# Antibody Fv variants against a gammaproteobacterial toxin

The target is a toxin from Gammaproteobacteria, possibly a single domain of it.

Target sequence: MSVTPFIRPLARQDMLDIWQYTCDKWGRRQADRYLRELAEKLSVLAGMPELGRAADYIFSGLRVYHFRHHIVLYQITATHIDIIRVLHERMDVTQHPLS

Starting Fv, with heavy chain (HC) and light chain (LC) each numbered sequentially: VH: EVQLVQSGAEVKKPGSSVKVSCKASGGVFSSAEYSWVRQAPGQGLEWMGGINLAFDTINYAQKFQGRVTITADESTSTAYMELSSLRSEDTAVYYCAREDLFDLDDEDVSWGQGTLVTVSS VL: NFMLTQPHSVSESPGKTVTISCTRSSGYIVLHSVYWYQQRPGSAPTTVIYRDEYRSSGVPDRFSGSIDSSSNSASLTISGLKTEDEADYYCQSYDSSPRATVFGGGTKLTVL

The two are predicted to dock like this:
Amino acid sequence: MSVTPFIRPLARQDMLDIWQYTCDKWGRRQADRYLRELAEKLSVLAGMPELGRAADYIFSGLRVYHFRHHIVLYQITATHIDIIRVLHERMDVTQHPLS
Amino acid sequence: EVQLVQSGAEVKKPGSSVKVSCKASGGVFSSAEYSWVRQAPGQGLEWMGGINLAFDTINYAQKFQGRVTITADESTSTAYMELSSLRSEDTAVYYCAREDLFDLDDEDVSWGQGTLVTVSS
Amino acid sequence: NFMLTQPHSVSESPGKTVTISCTRSSGYIVLHSVYWYQQRPGSAPTTVIYRDEYRSSGVPDRFSGSIDSSSNSASLTISGLKTEDEADYYCQSYDSSPRATVFGGGTKLTVL
């Protein structure tokens, strides 16, 4: 299992939006810190994919990992994990595209 | 470390309105969600609505839709809840609660001390 | 909308362990954070657990929160019960469409 997660395009955009919003409200230092901690957790998650909760009843293979104020939606493949989305915990997951 | 201080107790007549304030000290006012929760004597906690300053949204519980107005004033770091057309059943302690949606060092939910609103003729 | 169902009351002896359940009637508990609040008579609620499992500042490590996706429920577990733990406990979660917050009905914990 690769320790480098694959960040899907929508998840990459989610992370950029998180950085920008955090920067606007809390300044660049806080935004850089938040994204650094998030990236570190995604790497830990790639090494221990079972840390997230199974959510197969939403759709097959979906897992959910809570990181501070966000939830990480991901799937486990044979060789790595796919980070599908990184959404704020107050958002409605069912109203956001997964692809 | 965020402190929430609410306005004092009020006695109101049926049909009038009440506006309760919730002043925040510490934290970043505009990165938080402020919720209003009431508790009638001997009853549980009941959510009335909230204002999410991080995403600029306001939501009301269906039961209070049309009677409750929630606002915020960033310049004074104060959230407000106004309940109109008061009835005796609105006698309750009204709480504000705050959660910062982006704070890495204070991830907790803070509660105000509560404001008793008594509705009587 | 959905409901969060808690037992009306639970009781247990000092030093023992109690678990308070919070079952979500519809939707998926795993998608939204669960919070636990303690309230003593005449006082404002205080937060015990935020975001499923994290203890609020000053809360002893004998308090823990957990999620069971298969039963669509959350639990507050208090080990090493002390008489000071006697209080009402509320769980809380939320719905996203429309955006709404829901409290459980509350559980009175008695320490005998």

All structures and outcomes here are computed predictions, and none has been tested by experiment.

## 1. HC A54L

HC A54L, in CDR-H2, is predicted to be damaging, and the starting design remains the baseline. Neither Fv can be placed reliably on the target, so explanations have to be inferred from a related variant whose complex is well defined. There, HC A54 rests against target W26 and makes a backbone hydrogen bond to target Y21. Leucine may be too bulky for such a close approach.

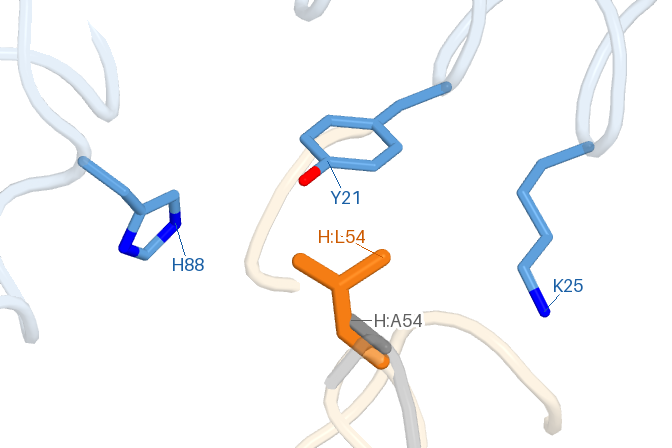
HC A54L near target Y21, K25 and H88, with the old side chain in gray, the new one in orange and target residues in blue. Each close-up shows one of several predicted models, with close polar atoms joined by dashes; the text counts only contacts that most of the models share.

## 2. HC D105R

With HC D105R, a charge reversal in CDR-H3, the modelled interface deteriorates, and aspartate stays. The candidate's placement is uncertain, but in the related complex HC D105 forms a salt bridge with target R33. Arginine would bring two positive charges together, a plausible reason for the decline.

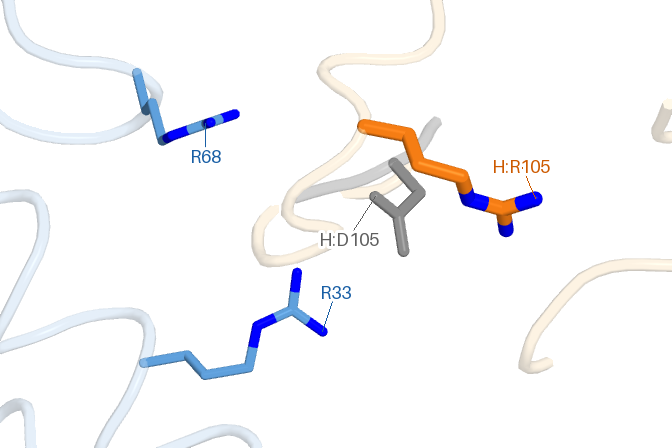
HC D105R with target R33 and R68.

## 3. HC D103N

The CDR-H3 edit HC D103N is predicted to be damaging and is dropped. Asparagine keeps roughly the shape of aspartate but removes its charge and replaces an acceptor oxygen with a donor group. No reliable contacts explain the result. The aspartate might support the shape of the loop or its attraction to a basic target surface.

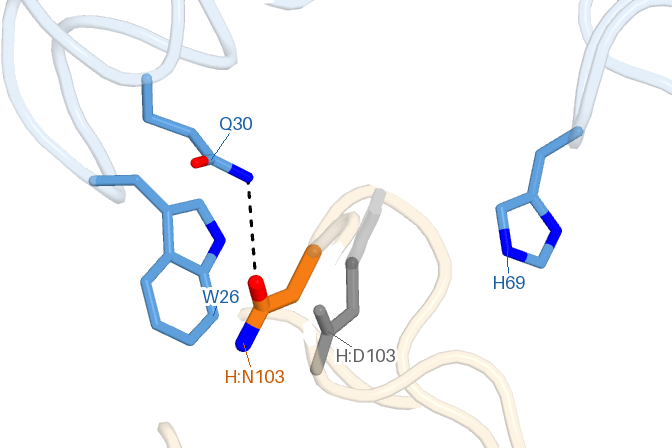
HC D103N alongside target W26, Q30 and H69.

## 4. LC S33D

LC S33D puts an acid into CDR-L1, and the modelled interface deteriorates. The baseline keeps serine. Neither model settles on a binding position, but in the related complex LC S33 hydrogen bonds to target E89. A hydroxyl can donate a hydrogen bond to that carboxylate, whereas aspartate would probably repel it.

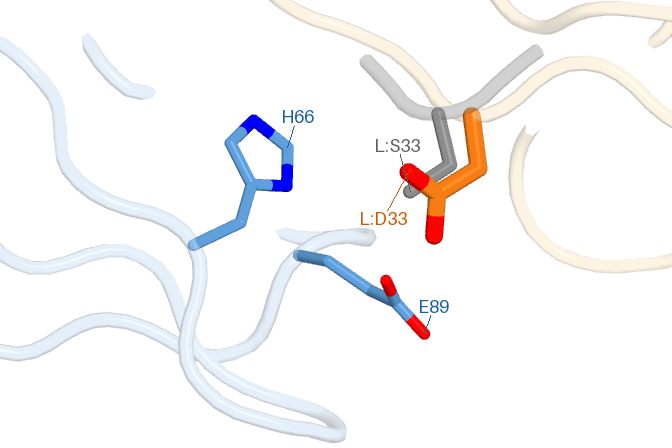
LC S33D with target H66 and E89.

## 5. LC Y28K

Exchanging a CDR-L1 tyrosine for lysine, LC Y28K, is predicted to be damaging, so the baseline stands. Contacts are uncertain both before and after the edit. Lysine replaces a broad, flat ring with a flexible, charged chain, and either the loss of the ring or the new charge could be responsible.

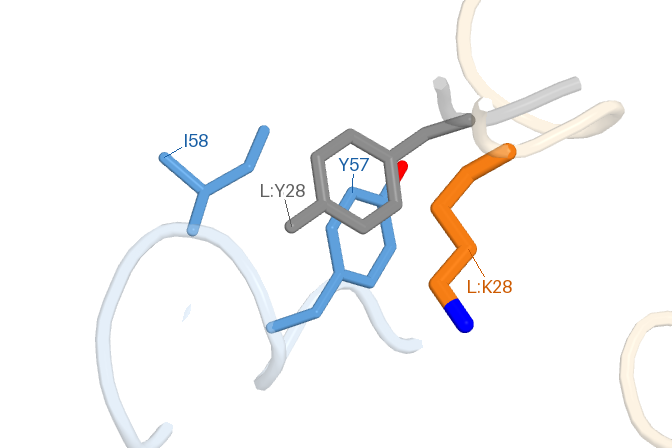
LC Y28K beside target Y57 and I58.

## 6. LC Y28F

At the same position, LC Y28F is predicted to be tolerated, though with no clear gain it is not carried forward. The complex is still poorly defined. Phenylalanine keeps the ring and lacks only the hydroxyl, so the contrast with lysine suggests that the aromatic surface is the useful part of this tyrosine.

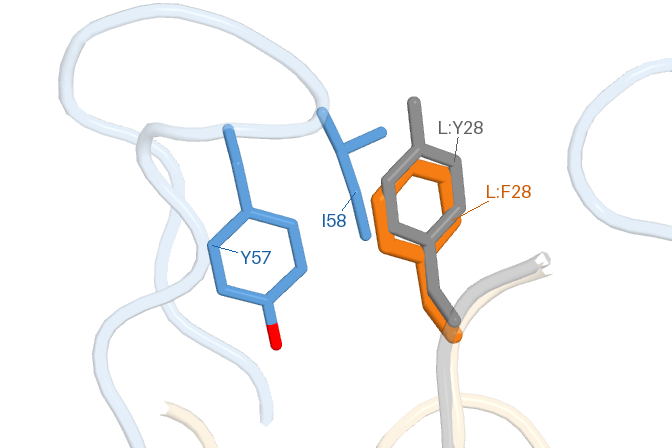
LC Y28F beside target Y57 and I58.

## 7. HC V28Y

The modelled interface deteriorates with HC V28Y in CDR-H1, and valine stays. Neither model gives trustworthy contacts to account for this. One possibility is that a long, rigid aromatic side chain fits poorly where the loop holds a branched aliphatic one.

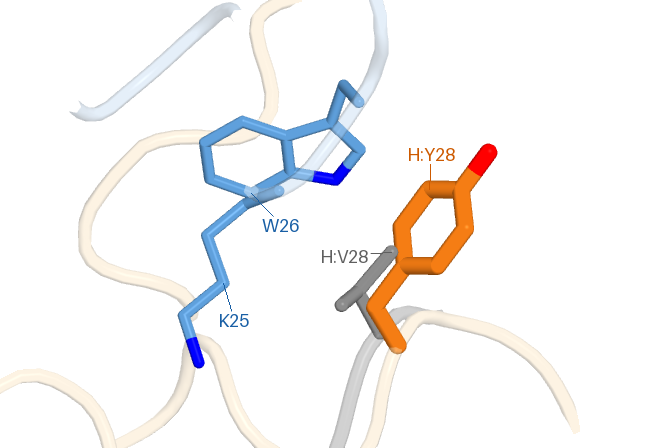
HC V28Y with target K25 and W26.

## 8. LC L31T

LC L31T, in CDR-L1, is predicted to be damaging and is set aside. This candidate also lacks a dependable placement. In the related complex, LC L31 lies against a hydrophobic patch formed by target I58, V64, I71 and V93. Threonine is shorter and more polar, so it would probably cover less of the patch while burying a hydroxyl among nonpolar groups.

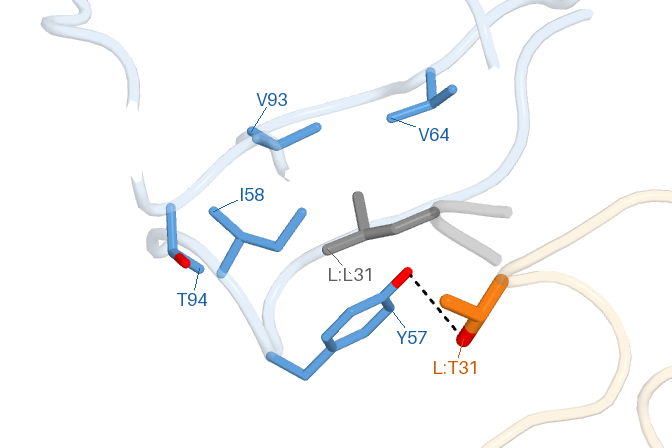
LC L31T among target Y57, I58, V64, V93 and T94.

## 9. HC L104G

When HC L104G removes a side chain from CDR-H3, the modelled interface deteriorates, leaving the starting design as the baseline. Both placements are uncertain, but the related complex has HC L104 nestled against target R33, Y34, E37 and R68. Charged residues have hydrocarbon stems that leucine can lean on. Glycine would give up that packing and may also loosen the loop.

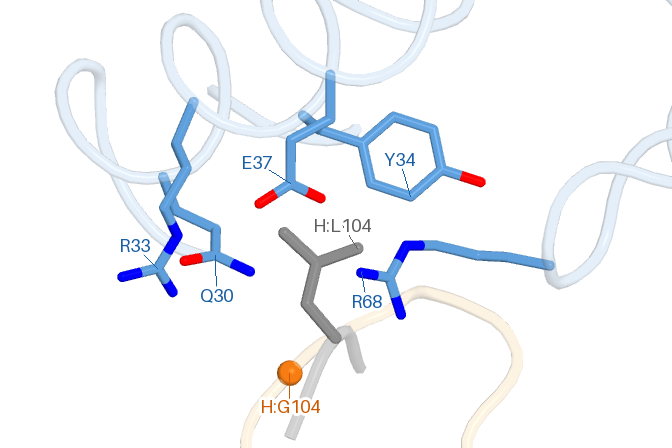
HC L104G with target Q30, R33, Y34, E37 and R68.

## 10. LC H32S

LC H32S, in CDR-L1, is predicted to be advantageous, and this candidate becomes the baseline. With histidine the Fv has no reliable position on the target. With serine it has one, in which LC S32 only grazes target H66.

So light a contact is unlikely to explain the gain alone. The smaller side chain may instead relieve crowding, allowing the neighbouring CDR-L1 residues to settle against the target.

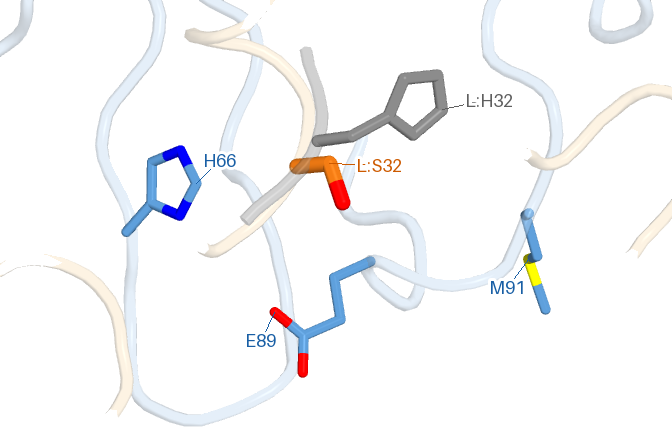
LC H32S near target H66, E89 and M91.

## 11. LC Y28A

On the new baseline, LC Y28A is predicted to be severely damaging, and tyrosine is retained. Before the edit, this CDR-L1 ring lies against target Y57 and I58. Afterwards the Fv can no longer be placed with confidence. A methyl group probably cannot span that aromatic and aliphatic surface. Together, the lysine, phenylalanine and alanine candidates point to a need for a ring here.

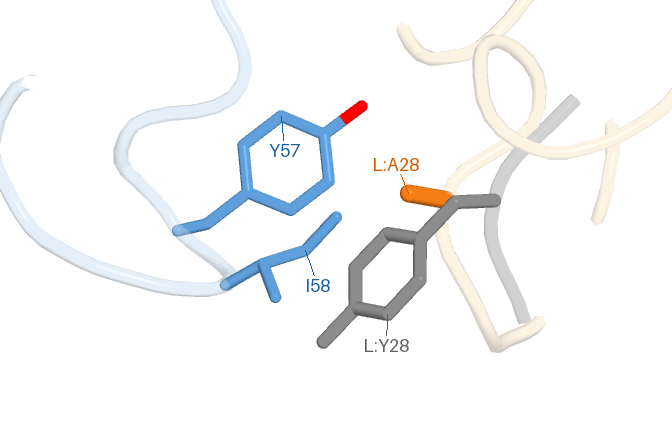
LC Y28A beside target Y57 and I58.

## 12. HC S31P

With HC S31P in CDR-H1, the modelled interface deteriorates sharply, and the edit is discarded. The baseline serine sits against target W26, while the proline candidate has no well-defined complex. Proline restricts the backbone and removes its amide hydrogen, so it may distort the stretch of loop that meets the tryptophan.

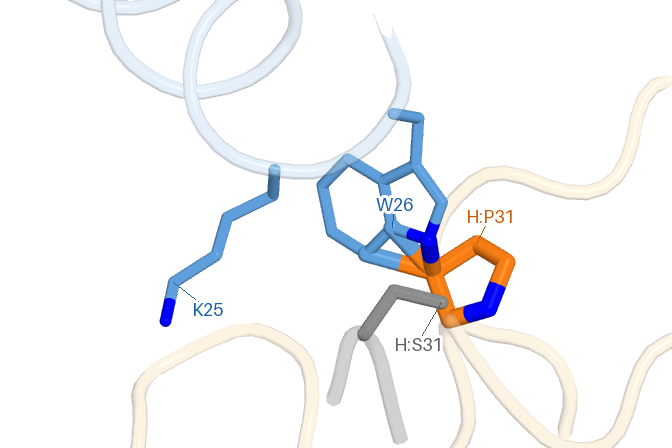
HC S31P with target K25 and W26.

## 13. HC S30A

One residue earlier in CDR-H1, HC S30A leaves the modelled interface about level with the baseline, which keeps serine. Both side chains just brush target K25. Elsewhere, HC S31 gains a hydrogen bond to target W26, and LC Y94 loses one to target R90. These shifts may offset each other, and the HC S30 hydroxyl appears to contribute little in this background.

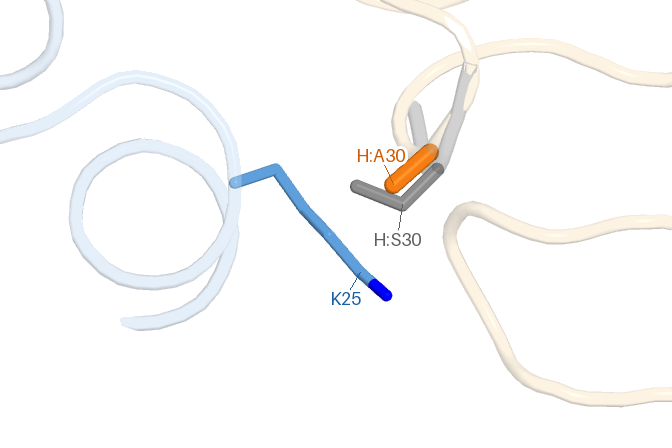
HC S30A next to target K25.

## 14. LC S96A

The modelled interface improves with LC S96A in CDR-L3, and the edit joins LC H32S in the baseline. Serine and alanine both rest against target D92, so that contact does not need the hydroxyl and does not itself explain the gain.

Further away, LC R51 gains a hydrogen bond to the backbone of target R68, while LC Y94 loses its bond to target R90. The benefit may come from a small adjustment in how the light chain sits.

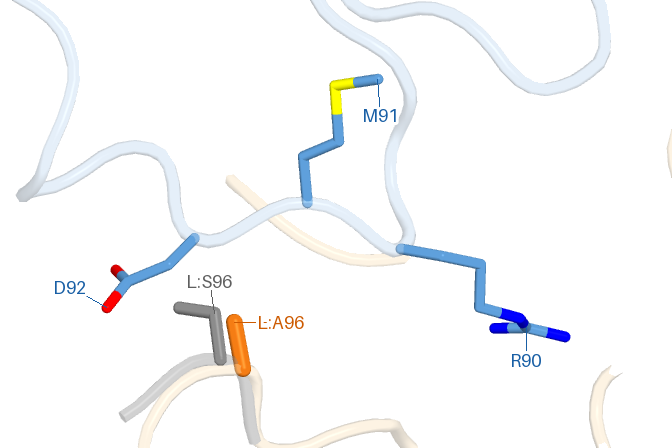
LC S96A with target R90, M91 and D92.

## 15. HC V28I

HC V28I, in CDR-H1, is predicted to be strongly advantageous and is carried forward. Valine makes only glancing contact with target W26, and isoleucine makes similarly slight contact with target Q30. Elsewhere, HC S30 gains a hydrogen bond to target W26, and LC L31 comes to lie against target I71. HC F102 loses its contact with target Y21, and the bond from LC R51 to the target R68 backbone disappears.

The isoleucine's own contact is too slight to explain so large a gain. Its extra carbon may reshape CDR-H1 and reseat the Fv. Since tyrosine is predicted to be damaging here in the starting design, a branched aliphatic shape seems to matter more than added size alone.

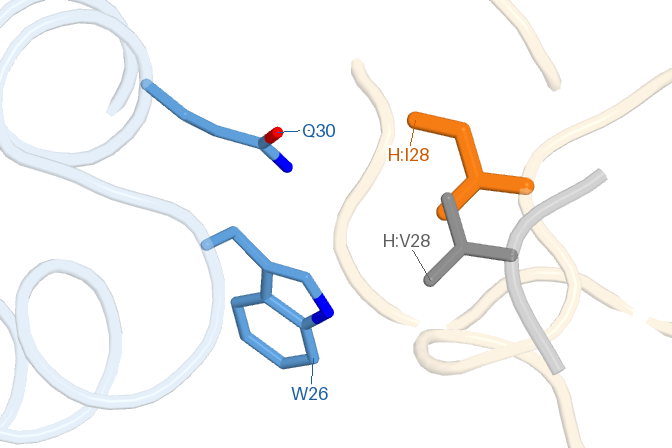
HC V28I near target W26 and Q30.

## The resulting design

The best design overall combines LC H32S, LC S96A and HC V28I. Its modelled interface is greatly improved over that of the starting Fv and is predicted with confidence.

Final sequence: VH: EVQLVQSGAEVKKPGSSVKVSCKASGGIFSSAEYSWVRQAPGQGLEWMGGINLAFDTINYAQKFQGRVTITADESTSTAYMELSSLRSEDTAVYYCAREDLFDLDDEDVSWGQGTLVTVSS VL: NFMLTQPHSVSESPGKTVTISCTRSSGYIVLSSVYWYQQRPGSAPTTVIYRDEYRSSGVPDRFSGSIDSSSNSASLTISGLKTEDEADYYCQSYDASPRATVFGGGTKLTVL

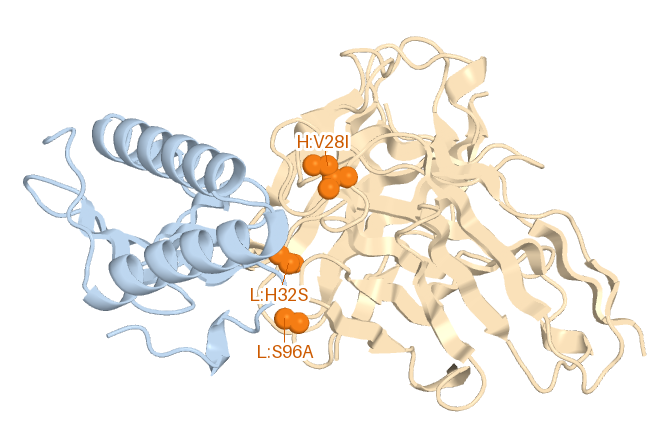
The whole final complex, with the target in pale blue, the Fv in pale orange and the side chains that differ from the start as orange spheres.

## What the predictions favor against this target

The predictions favor nonpolar packing in two regions. On the light chain, an aromatic ring at LC 28 covers target Y57 and I58, and leucine at LC 31 meets target I58, V64, I71 and V93. On the heavy chain, HC F102 lies against target W26, Y34, H70 and H88, HC L104 against target R33, Y34, E37 and R68, and HC F55 against target Y21 and H88. The roles of the two phenylalanines rest on modelled contacts alone, since neither is edited.

Around these regions, acidic side chains meet the target's basic ones. HC E33 pairs with target R90, HC D56 with target K25, HC D105 with target R33, HC E107 with target R68, and LC D52 with target R53. Of these pairs, only the one involving HC D105 is probed by an edit. Aspartate is also preferred to asparagine at HC 103. The preference for acids is local, however: facing target E89, LC 33 does better as a neutral hydrogen bond donor.

Small residues are favored at LC 32, LC 96 and HC 54, and isoleucine at HC 28, probably because they help the loops sit well. The predictions argue against tyrosine at HC 28, leucine at HC 54, proline at HC 31, introducing like charges opposite target R33 or E89, and trimming the hydrophobic side chains at LC 28, LC 31 or HC 104.